# Reading an antibody interface on a NIPSNAP domain

The binder covers a largely helical surface of a NIPSNAP domain-containing protein from Sphingomonadales, along with adjoining loops and the edge of a strand. Charged side chains mingle here with nonpolar ones. The binder is an antibody Fv, made of a VH and a VL chain.

Target sequence: MIFLKAEIAINPGHLEAMLELLETRIFPIMETKGRWRLVGCFVQRTGRLNTIVDLWEMDDYADFAATYAAFREQPDYPEIRVLLDTYVETETLTFMEARGGLIARRENDLWT

Starting design: VH: QVQLVQSGAEVKKPGASVKVSCKGSGYDFTDYYMHWVRQAPGQRLEWIGEINPRWGRTKYNQKFKGRVTLTVDISASTAYMELSSLRSEDTAVYYCARDPFIDSNSALDIWGQGTLVTVSS VL: DVVMTQSPLSLPVTPGEPASISCRSSQSLSPGSLFTYLNWYLQKPGQSPQLLIYGASKRFSGVPDRFSGSGSGTDFTLKISRVEAEDVGVYYCMQHRPRSATFGQGTKVEIK

Predicted complex (target, then binder):
Amino acid sequence: MIFLKAEIAINPGHLEAMLELLETRIFPIMETKGRWRLVGCFVQRTGRLNTIVDLWEMDDYADFAATYAAFREQPDYPEIRVLLDTYVETETLTFMEARGGLIARRENDLWT
Amino acid sequence: QVQLVQSGAEVKKPGASVKVSCKGSGYDFTDYYMHWVRQAPGQRLEWIGEINPRWGRTKYNQKFKGRVTLTVDISASTAYMELSSLRSEDTAVYYCARDPFIDSNSALDIWGQGTLVTVSS
Amino acid sequence: DVVMTQSPLSLPVTPGEPASISCRSSQSLSPGSLFTYLNWYLQKPGQSPQLLIYGASKRFSGVPDRFSGSGSGTDFTLKISRVEAEDVGVYYCMQHRPRSATFGQGTKVEIK
């Protein structure tokens, strides 16, 4: 099991539009057409402003490749691509490993 | 064929809870979000919430303020909606509906037959 | 909260004539994107709702081509080019933005 941090710097004036695109299209695609699990979506309030951080959980690097291919094969991908090219200044993808037992998970809709 | 079959009608007293089941067949249950929608007599459709059956992630209409719980049993290909602290205004037909994300659009393509829940004193 | 308003609420029609149903949202359903979060459903008497149109204008598989959807932003229209007896029922527009989904009041189409 590995984790992906996507740090997405957003062009001025596009933060809310990008959040909408993520929530309504990109996140559901990754979780249903692919097998990524969204751990969290965050907006930086200090450091580099206008920056979104998505944290994803996945089984392995093959799961990353397969899910990303499924995203690019969606019929609306060209339309999504145009929006991403407009909204996103830069994106940094960082793969990470969990330190055993240090990731909080909800149990029956409660944090444990 | 692809279908959603719901549990039968229920009669409840105010303050009770109800749990409605929705069994999906003819498709891969974990590839599709499941939504719940209700319709009180003579009223518009009202969205209750959704669940991602693969990960158990839920979103709820705030109107229900923690009275609703959506769950799934993947091995049984069955979704459940539990509504607690029932009131007379909860009398409605409750539907489950599947969301295939057609062209990355949320849309409800297959609906269950509906489950009448009657809350009366 | 996004309020959806349909007009008219009752639409008596003569078979073979066109029909038009309006739906208006209190917020744009195309905020800063090319996507539109608007669907149309038909609930025939005694039946569960069925999907007609998604993404404001895309006809669902198996839906006759006499049905068409149009609009963007806050104003949307469902048209039936030639109403048939089987088209009677209540038509609902629905917005599906990420924080909640809401339906219009419904438009009851019936034969006069």
């Amino acid at each position: 099991m590995i984790f992906l941090k996507a740090e997405i710097a957003i062009n001025p004036g596009h933060l809310e539009a990008m959040l909408e695109l993520l929530e309504t299209r990109i996140f559901p695609i990754m979780e249903t057409k692919g097998r990524w699990r969204l751990v969290g979506c965050f907006v930086q309030r200090t450091g580099r402003l206008n920056t979104i951080v998505d944290l994803w959980e996945m089984d392995d690097y093959a799961d990353f490749a397969a899910t990303y291919a499924a995203f690019r094969e969606q019929p609306d991908y060209p339309e999504i691509r145009v929006l991403l090219d407009t909204y996103v200044e830069t994106e940094t993808l960082t793969f990470m490993e969990a330190r055993g037992g240090l990731i909080a998970r909800r149990e029956n809709d409660l944090w444990t | 064929q692809v279908q959603l079959v719901q549990s039968g009608a229920e009669v409840k007293k105010p303050g009770a809870s109800v749990k409605v089941s929705c069994k999906g067949s003819g498709y891969d249950f974990t590839d599709y979000y499941m939504h719940w929608v209700r319709q009180a007599p003579g009223q518009r459709l009202e969205w209750i919430g959704e669940i991602n059956p693969r990960w158990g992630r839920t979103k709820y209409n705030q109107k229900f303020k923690g009275r609703v719980t959506l769950t799934v049993d993947i091995s049984a290909s069955t979704a459940y909606m539990e509504l607690s602290s029932l009131r007379s205004e909860d009398t409605a037909v409750y539907y489950c509906a599947r969301d295939p994300f057609i062209d990355s659009n949320s849309a409800l393509d297959i609906w269950g037959q509906g489950t009448l829940v009657t809350v009366s004193s | 909260d996004v309020v959806m308003t349909q007009s008219p609420l009752s639409l008596p029609v003569t078979p073979g004539e066109p029909a038009s149903i309006s739906c208006r949202s209190s917020q744009s359903l195309s905020p800063g994107s090319l996507f539109t979060y608007l669907n149309w459903y038909l609930q025939k008497p005694g039946q569960s709702p069925q999907l007609l149109i998604y993404g404001a204008s895309k006809r669902f598989s198996g839906v006759p081509d006499r049905f068409s959807g149009s609009g963007s932003g806050t104003d949307f229209t469902l048209k039936i080019s030639r109403v048939e007896a089987e088209d009677v029922g209540v038509y609902y527009c629905m917005q599906h933005r990420p924080r909640s989904a809401t339906f219009g009041q419904g438009t009851k189409v019936e034969i006069k």

All structures and binding effects here are model predictions, and experiments might show something different. Binder residues are marked VH or VL, and unmarked residues belong to the target. Numbering runs sequentially along each chain and follows no antibody scheme.

## The strand edge and the helical face

VH Trp55 rests against Glu31, Trp36 and Arg37 and hydrogen-bonds to the Trp36 backbone, while VH Ser104 touches Arg25 and Ile29 and hydrogen-bonds to Asp76. What does VH Trp55→His + VH Ser104→Arg do to the starting design?

The modelled interaction gets much weaker, and both mutations are dropped. The variant cannot be placed reliably on the target, so its contacts are unknown. Histidine may cover too little surface, and arginine may be repelled by Arg25, but their effects cannot be separated.

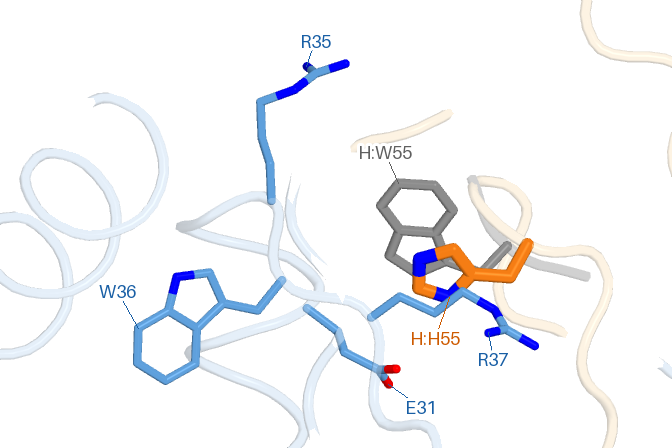
VH Trp55→His, laid onto the earlier design's pose beside Glu31, Arg35, Trp36 and Arg37, with the old side chain gray, the new one orange and target residues blue. These views use one predicted model apiece and draw its polar contacts as dashes; a bond that most other predictions lack is treated as absent in the text.

VH Asp103 only grazes Arg25, Pro75 and Asp76, whereas VL Phe35 lies against Arg25, Glu79 and Leu83. How does VH Asp103→Leu + VL Phe35→Arg fare?

This pair is expected to reduce affinity greatly, so the starting design stays. Again, no dependable binding geometry emerges. One possible cause is the exchange of an aromatic ring for a positive charge beside Arg25.

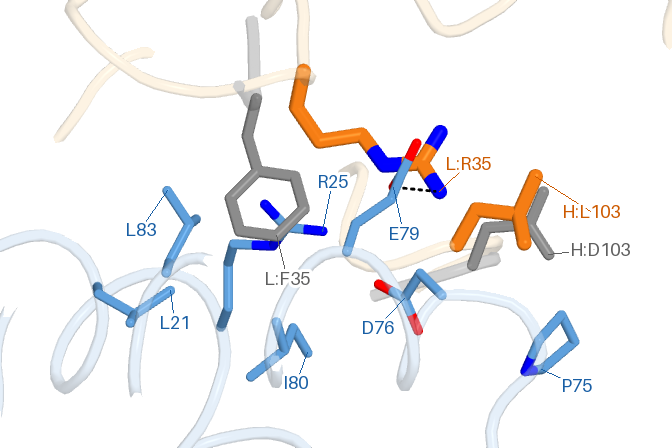
VL Phe35→Arg and VH Asp103→Leu, with Arg25, Pro75, Asp76, Glu79 and Leu83.

## Around Glu20, Thr24 and Arg25

VL Pro98, in the third light-chain binding loop, sits against Glu20, Glu23 and Thr24. What follows from VL Pro98→Leu alone?

The modelled interaction gets stronger, making this the best design so far. Leucine keeps only the Glu20 contact, but VL Arg97 now leans on Glu20, and VL Arg99 on Thr24 and Pro28. Removing proline's backbone constraint may let these neighbours settle against the helix.

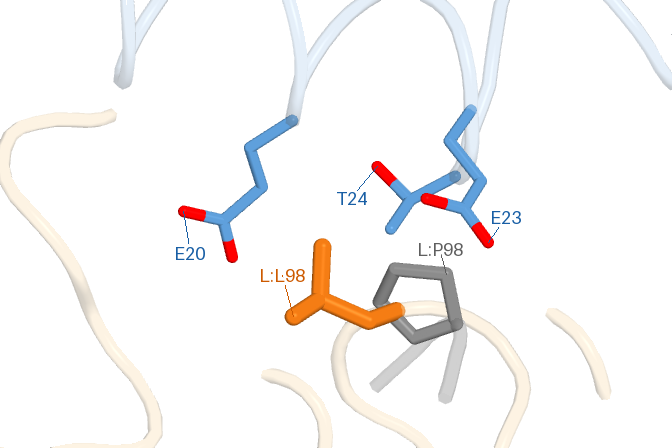
VL Pro98→Leu beside Glu20, Glu23 and Thr24.

In this design, VL Phe35 touches Arg25, Asp76, Glu79, Ile80 and Leu83, and VL Tyr37 touches Thr24 and hydrogen-bonds to Arg25. What happens with VL Phe35→Asp + VL Tyr37→Met?

The change is expected to reduce affinity and is not kept. Aspartate makes only a hydrogen bond to Arg25 through its own backbone, while methionine lies against Thr24 and Arg25. Other contacts shift, with VL Leu34 reaching Arg25 and Leu83, but this probably cannot replace the surface that the rings covered.

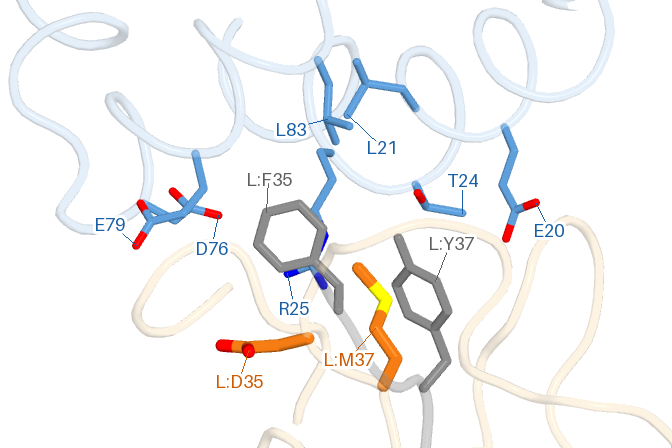
VL Phe35→Asp and VL Tyr37→Met, with Thr24, Arg25, Asp76, Glu79 and Leu83.

VH Ser104, in the third heavy-chain loop, touches Ile29 and hydrogen-bonds to Asp76 and, through its backbone, to Arg25. How does the longer polar side chain of VH Ser104→Gln compare?

It weakens the modelled interaction, so serine stays. Glutamine holds no lasting contact with the target, which suggests that the site suits a short hydrogen-bonding group and that polarity alone is not enough.

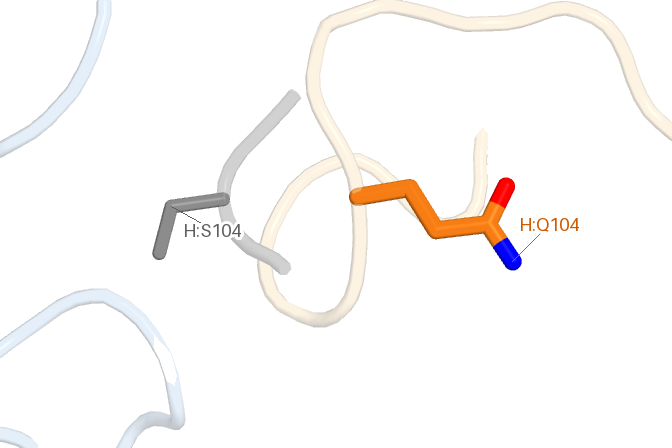
VH Ser104→Gln, with the old binder laid onto the new pose and no target residue near enough to draw.

## Along the helix from Glu20 to Lys33

VH Arg54 hydrogen-bonds to the backbones of Glu31 and Gly34. At the helix's other end, VL Pro31 and VL Arg97 touch Glu20, the arginine forming a salt bridge. What comes of VH Arg54→Tyr + VL Pro31→His + VL Arg97→Lys?

Predicted affinity falls sharply, and the variant is set aside. With no trustworthy pose, contacts cannot explain the result. Arginine suits the exposed carbonyls at a helix end, so losing VH Arg54 may matter, but any of the mutations could be responsible.

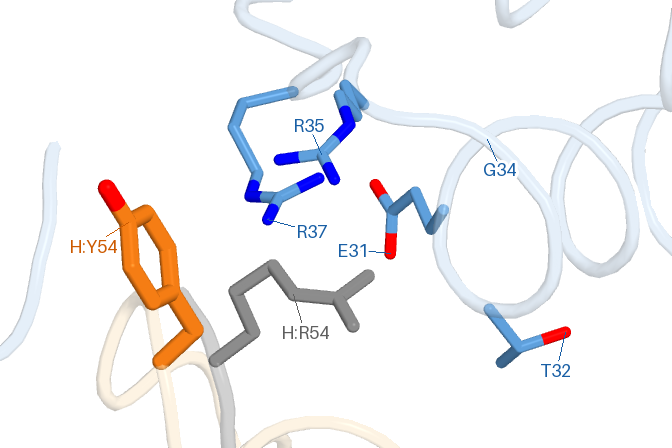
VH Arg54→Tyr near Glu31, Thr32, Gly34, Arg35 and Arg37.

VH Tyr32 has no stable target contact, VH Ser104 meets Arg25, Ile29 and Asp76, and VL Tyr37 meets Thr24 and Arg25. What would you expect from VH Tyr32→His + VH Ser104→Gly + VL Tyr37→Arg?

The modelled interaction becomes far weaker, and none is retained. Histidine merely brushes Lys33, and glycine keeps only the backbone bond to Arg25. The new arginine forms a salt bridge with Glu20 and a hydrogen bond to Thr24, but lies near the positive Arg25, while VL Arg99 leaves Thr24 and Pro28. Repulsion and lost contacts plausibly outweigh the new bridge.

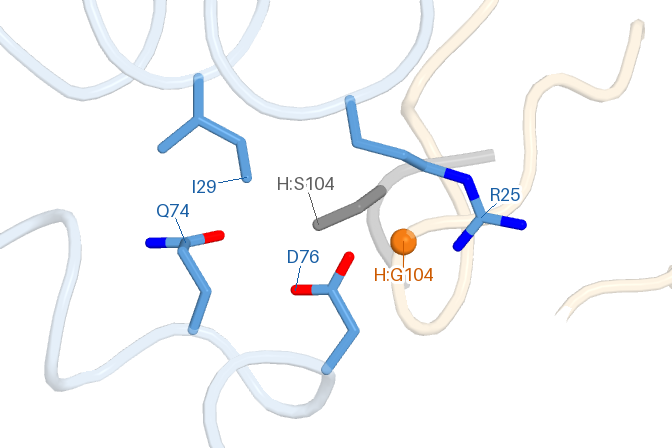
VH Ser104→Gly with Arg25, Ile29, Gln74 and Asp76.

The backbone of VH Pro100 hydrogen-bonds to Lys33, and VL Pro31 touches Glu20. What is the effect of VH Pro100→Leu + VL Pro31→Phe?

Together they are expected to enhance affinity, and both join VL Leu98 in the best design so far. The new leucine hardly reaches Lys33, but phenylalanine spreads across Ala17, Glu20, Leu21 and Leu83. Hydrogen bonds also appear from VH Asn52 to Glu31 and from VL Tyr37 to Glu20, while some to Arg25 disappear. Covering the mostly nonpolar patch is a likely benefit, although neither mutation is tested alone.

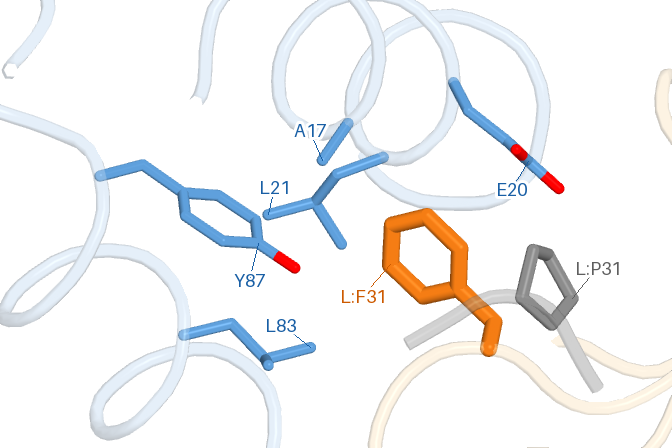
VL Pro31→Phe with Ala17, Glu20, Leu21, Leu83 and Tyr87.

## From Pro75 to Tyr87

VH Ser104 now touches Arg25 and bonds to Asp76, while VL Phe31 covers the patch around Leu21 and Leu83. Where does VH Ser104→Glu + VL Phe31→Val lead?

It leads to a much weaker modelled interaction, and the pair is discarded. Glutamate makes only a backbone bond to Arg25, valine just skims Glu20 and Tyr87, and VL Tyr37 loses Glu20. An acid near Asp76 is probably unfavourable, and the smaller side chain at VL 31 may add to the cost.

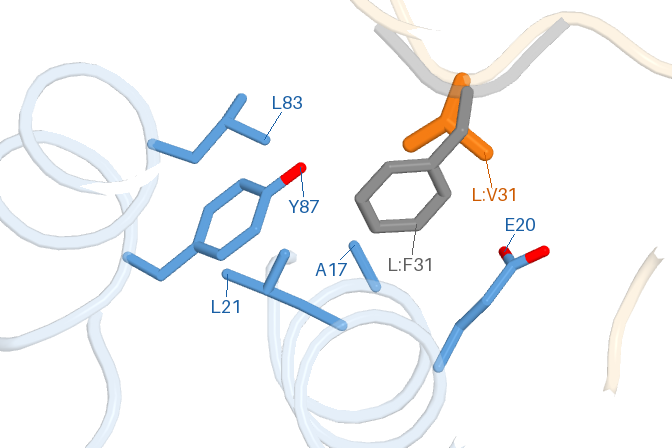
VL Phe31→Val with Ala17, Glu20, Leu21, Leu83 and Tyr87.

VH Asp103 lies at the fringe of Pro75 and Asp76, VL Phe31 still covers its patch, and VL Leu34 rests on Glu79. How does VH Asp103→Asn + VL Phe31→Ser + VL Leu34→Ser turn out?

This variant is expected to enhance affinity, and all three mutations carry forward. Asparagine settles against Pro75, VL Ser34 hydrogen-bonds to Glu79 through side chain and backbone, and VH Ser104 gains a bond to Arg25. VL Ser31 has no persistent contact. Removing a negative charge near Asp76 and giving Glu79 a polar partner may more than repay the loss of the ring.

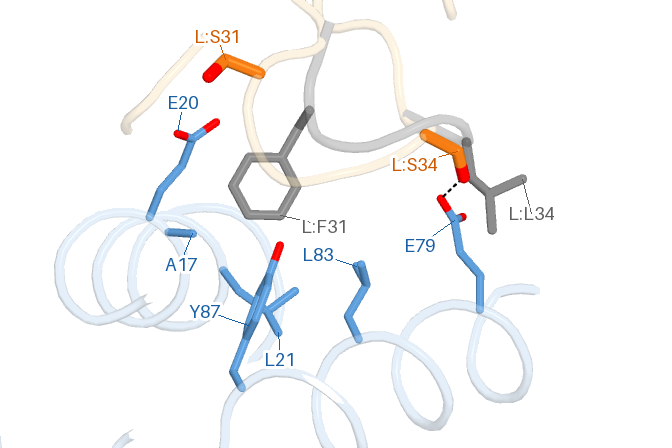
VL Phe31→Ser and VL Leu34→Ser, with Glu20, Leu21, Glu79, Leu83 and Tyr87.

## Thr24 and its surroundings

VL Tyr37 lies against Glu20 and Thr24 and hydrogen-bonds to Glu20. What does the smaller ring of VL Tyr37→His do?

The modelled interaction gets weaker, so tyrosine remains. Histidine keeps Thr24 but loses Glu20, and VL Arg97, VL Leu98 and VH Phe101 also give up contacts. It may be too small to span Glu20 and Thr24.

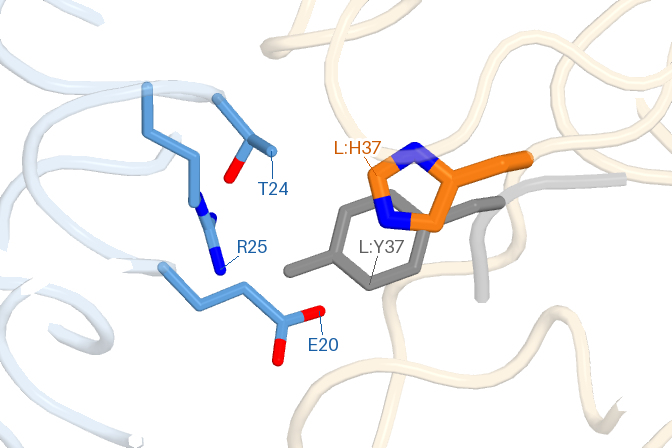
VL Tyr37→His beside Glu20, Thr24 and Arg25.

VH Asn103 touches Pro75, VL Ser31 has no regular partner, and VL Tyr37 spans Glu20 and Thr24. What about VH Asn103→Asp + VL Ser31→Phe + VL Tyr37→Phe?

Predicted affinity is essentially unchanged, and the best design so far stands. VL Phe31 covers its patch again, aspartate loosens from Pro75, and VL Phe37 touches Glu20 and Thr24 without a hydrogen bond. Bonds from VH Ser104 to Arg25 and from VL Leu98 to Thr24 also vanish, so gains and losses may cancel.

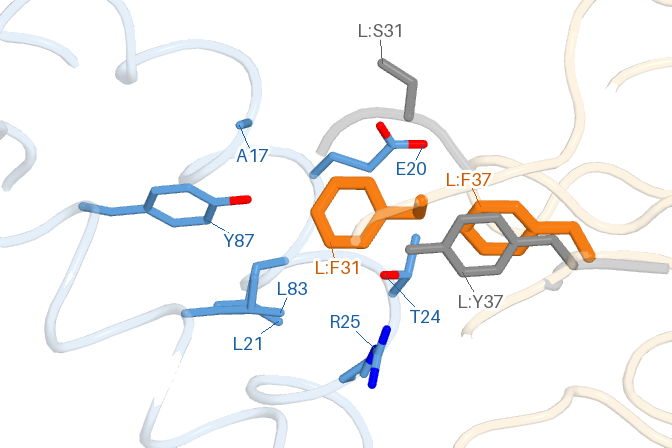
VL Ser31→Phe and VL Tyr37→Phe, with Ala17, Glu20, Leu21, Thr24 and Leu83.

VH Phe101 nestles against Arg25, Pro28 and Ile29, while VL Gly32 scarcely reaches Leu83 and Tyr87. What results when VH Phe101→Tyr + VL Gly32→Ser puts a hydroxyl at each site?

The pair is expected to reduce affinity substantially and is rejected. Tyrosine keeps Pro28 and Ile29 and hydrogen-bonds to the Thr24 and Arg25 backbones, and serine bonds to Tyr87. However, VL Ser34 loses its bonds to Glu79, and VL Leu98 its bond to Thr24. Accommodating the added groups may displace the loops, though the contacts do not clearly explain so large a drop.

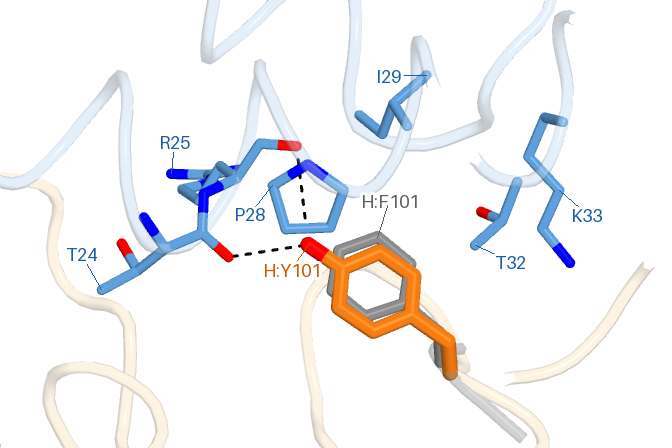
VH Phe101→Tyr with Thr24, Arg25, Pro28 and Ile29.

VL Ser31 still lacks a steady partner, and VL Leu98 touches Glu20 and bonds through its backbone to Thr24. How does VL Ser31→Phe + VL Leu98→Asn compare?

The modelled interaction gets stronger, and both mutations are kept. Phenylalanine covers Ala17, Glu20, Leu21, Leu83 and Tyr87, while asparagine only brushes Glu20 and Glu23. VL Phe35 and VL Tyr37 gain interactions with Thr24, although VL Ser34 loses its backbone bond to Glu79. The ring is a plausible source of the gain, but its effect is not isolated from the asparagine's.

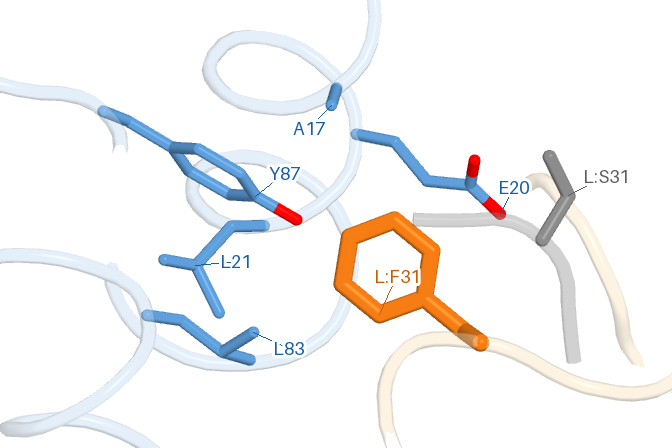
VL Ser31→Phe with Ala17, Glu20, Leu21, Leu83 and Tyr87.

## The whole interface

This last variant is the best overall, with a confidently modelled interface and a predicted interaction far stronger than at the start. It carries VH Pro100→Leu + VH Asp103→Asn + VL Pro31→Phe + VL Leu34→Ser + VL Pro98→Asn.

Final design: VH: QVQLVQSGAEVKKPGASVKVSCKGSGYDFTDYYMHWVRQAPGQRLEWIGEINPRWGRTKYNQKFKGRVTLTVDISASTAYMELSSLRSEDTAVYYCARDLFINSNSALDIWGQGTLVTVSS VL: DVVMTQSPLSLPVTPGEPASISCRSSQSLSFGSSFTYLNWYLQKPGQSPQLLIYGASKRFSGVPDRFSGSGSGTDFTLKISRVEAEDVGVYYCMQHRNRSATFGQGTKVEIK

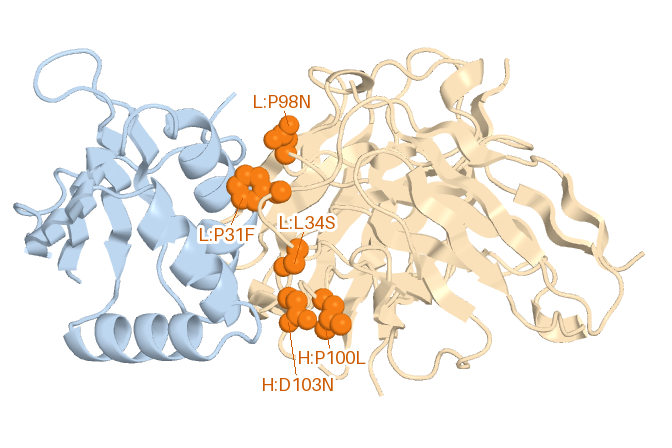
The final complex, with the target pale blue, the binder pale orange and side chains that differ from the start as orange spheres.

What does this target want from a binder? Around Glu31 and the strand edge, the favoured models keep VH Trp55 as a broad aromatic contact, VH Arg54 and VH Arg57 as partners for the target's backbone, and VH Tyr33 and VH Asn52 as hydrogen-bond donors. Salt bridges join VH Arg57 to Glu31, VH Lys59 to Glu23 and VL Arg97 to Glu20. None of these positions is tested alone.

In the centre, the predictions favour aromatic rings at VH 101, VL 35 and VL 37, and a small hydroxyl side chain at VH 104 between Arg25 and Asp76. Single mutations support VH Ser104 and VL Tyr37 most directly, along with replacing proline at VL 98, where leucine itself appears dispensable. Combined mutations point to neutral asparagine at VH 103, serine at VL 34 for Glu79, and phenylalanine at VL 31 over Leu21 and Leu83, although one improved variant does without that ring.

The predictions argue against long side chains at VH 104 and, less directly, against charges in place of the rings near Arg25 or added hydroxyls at VH 101 and VL 32 together. They favour new polar contacts that leave the surrounding fit intact.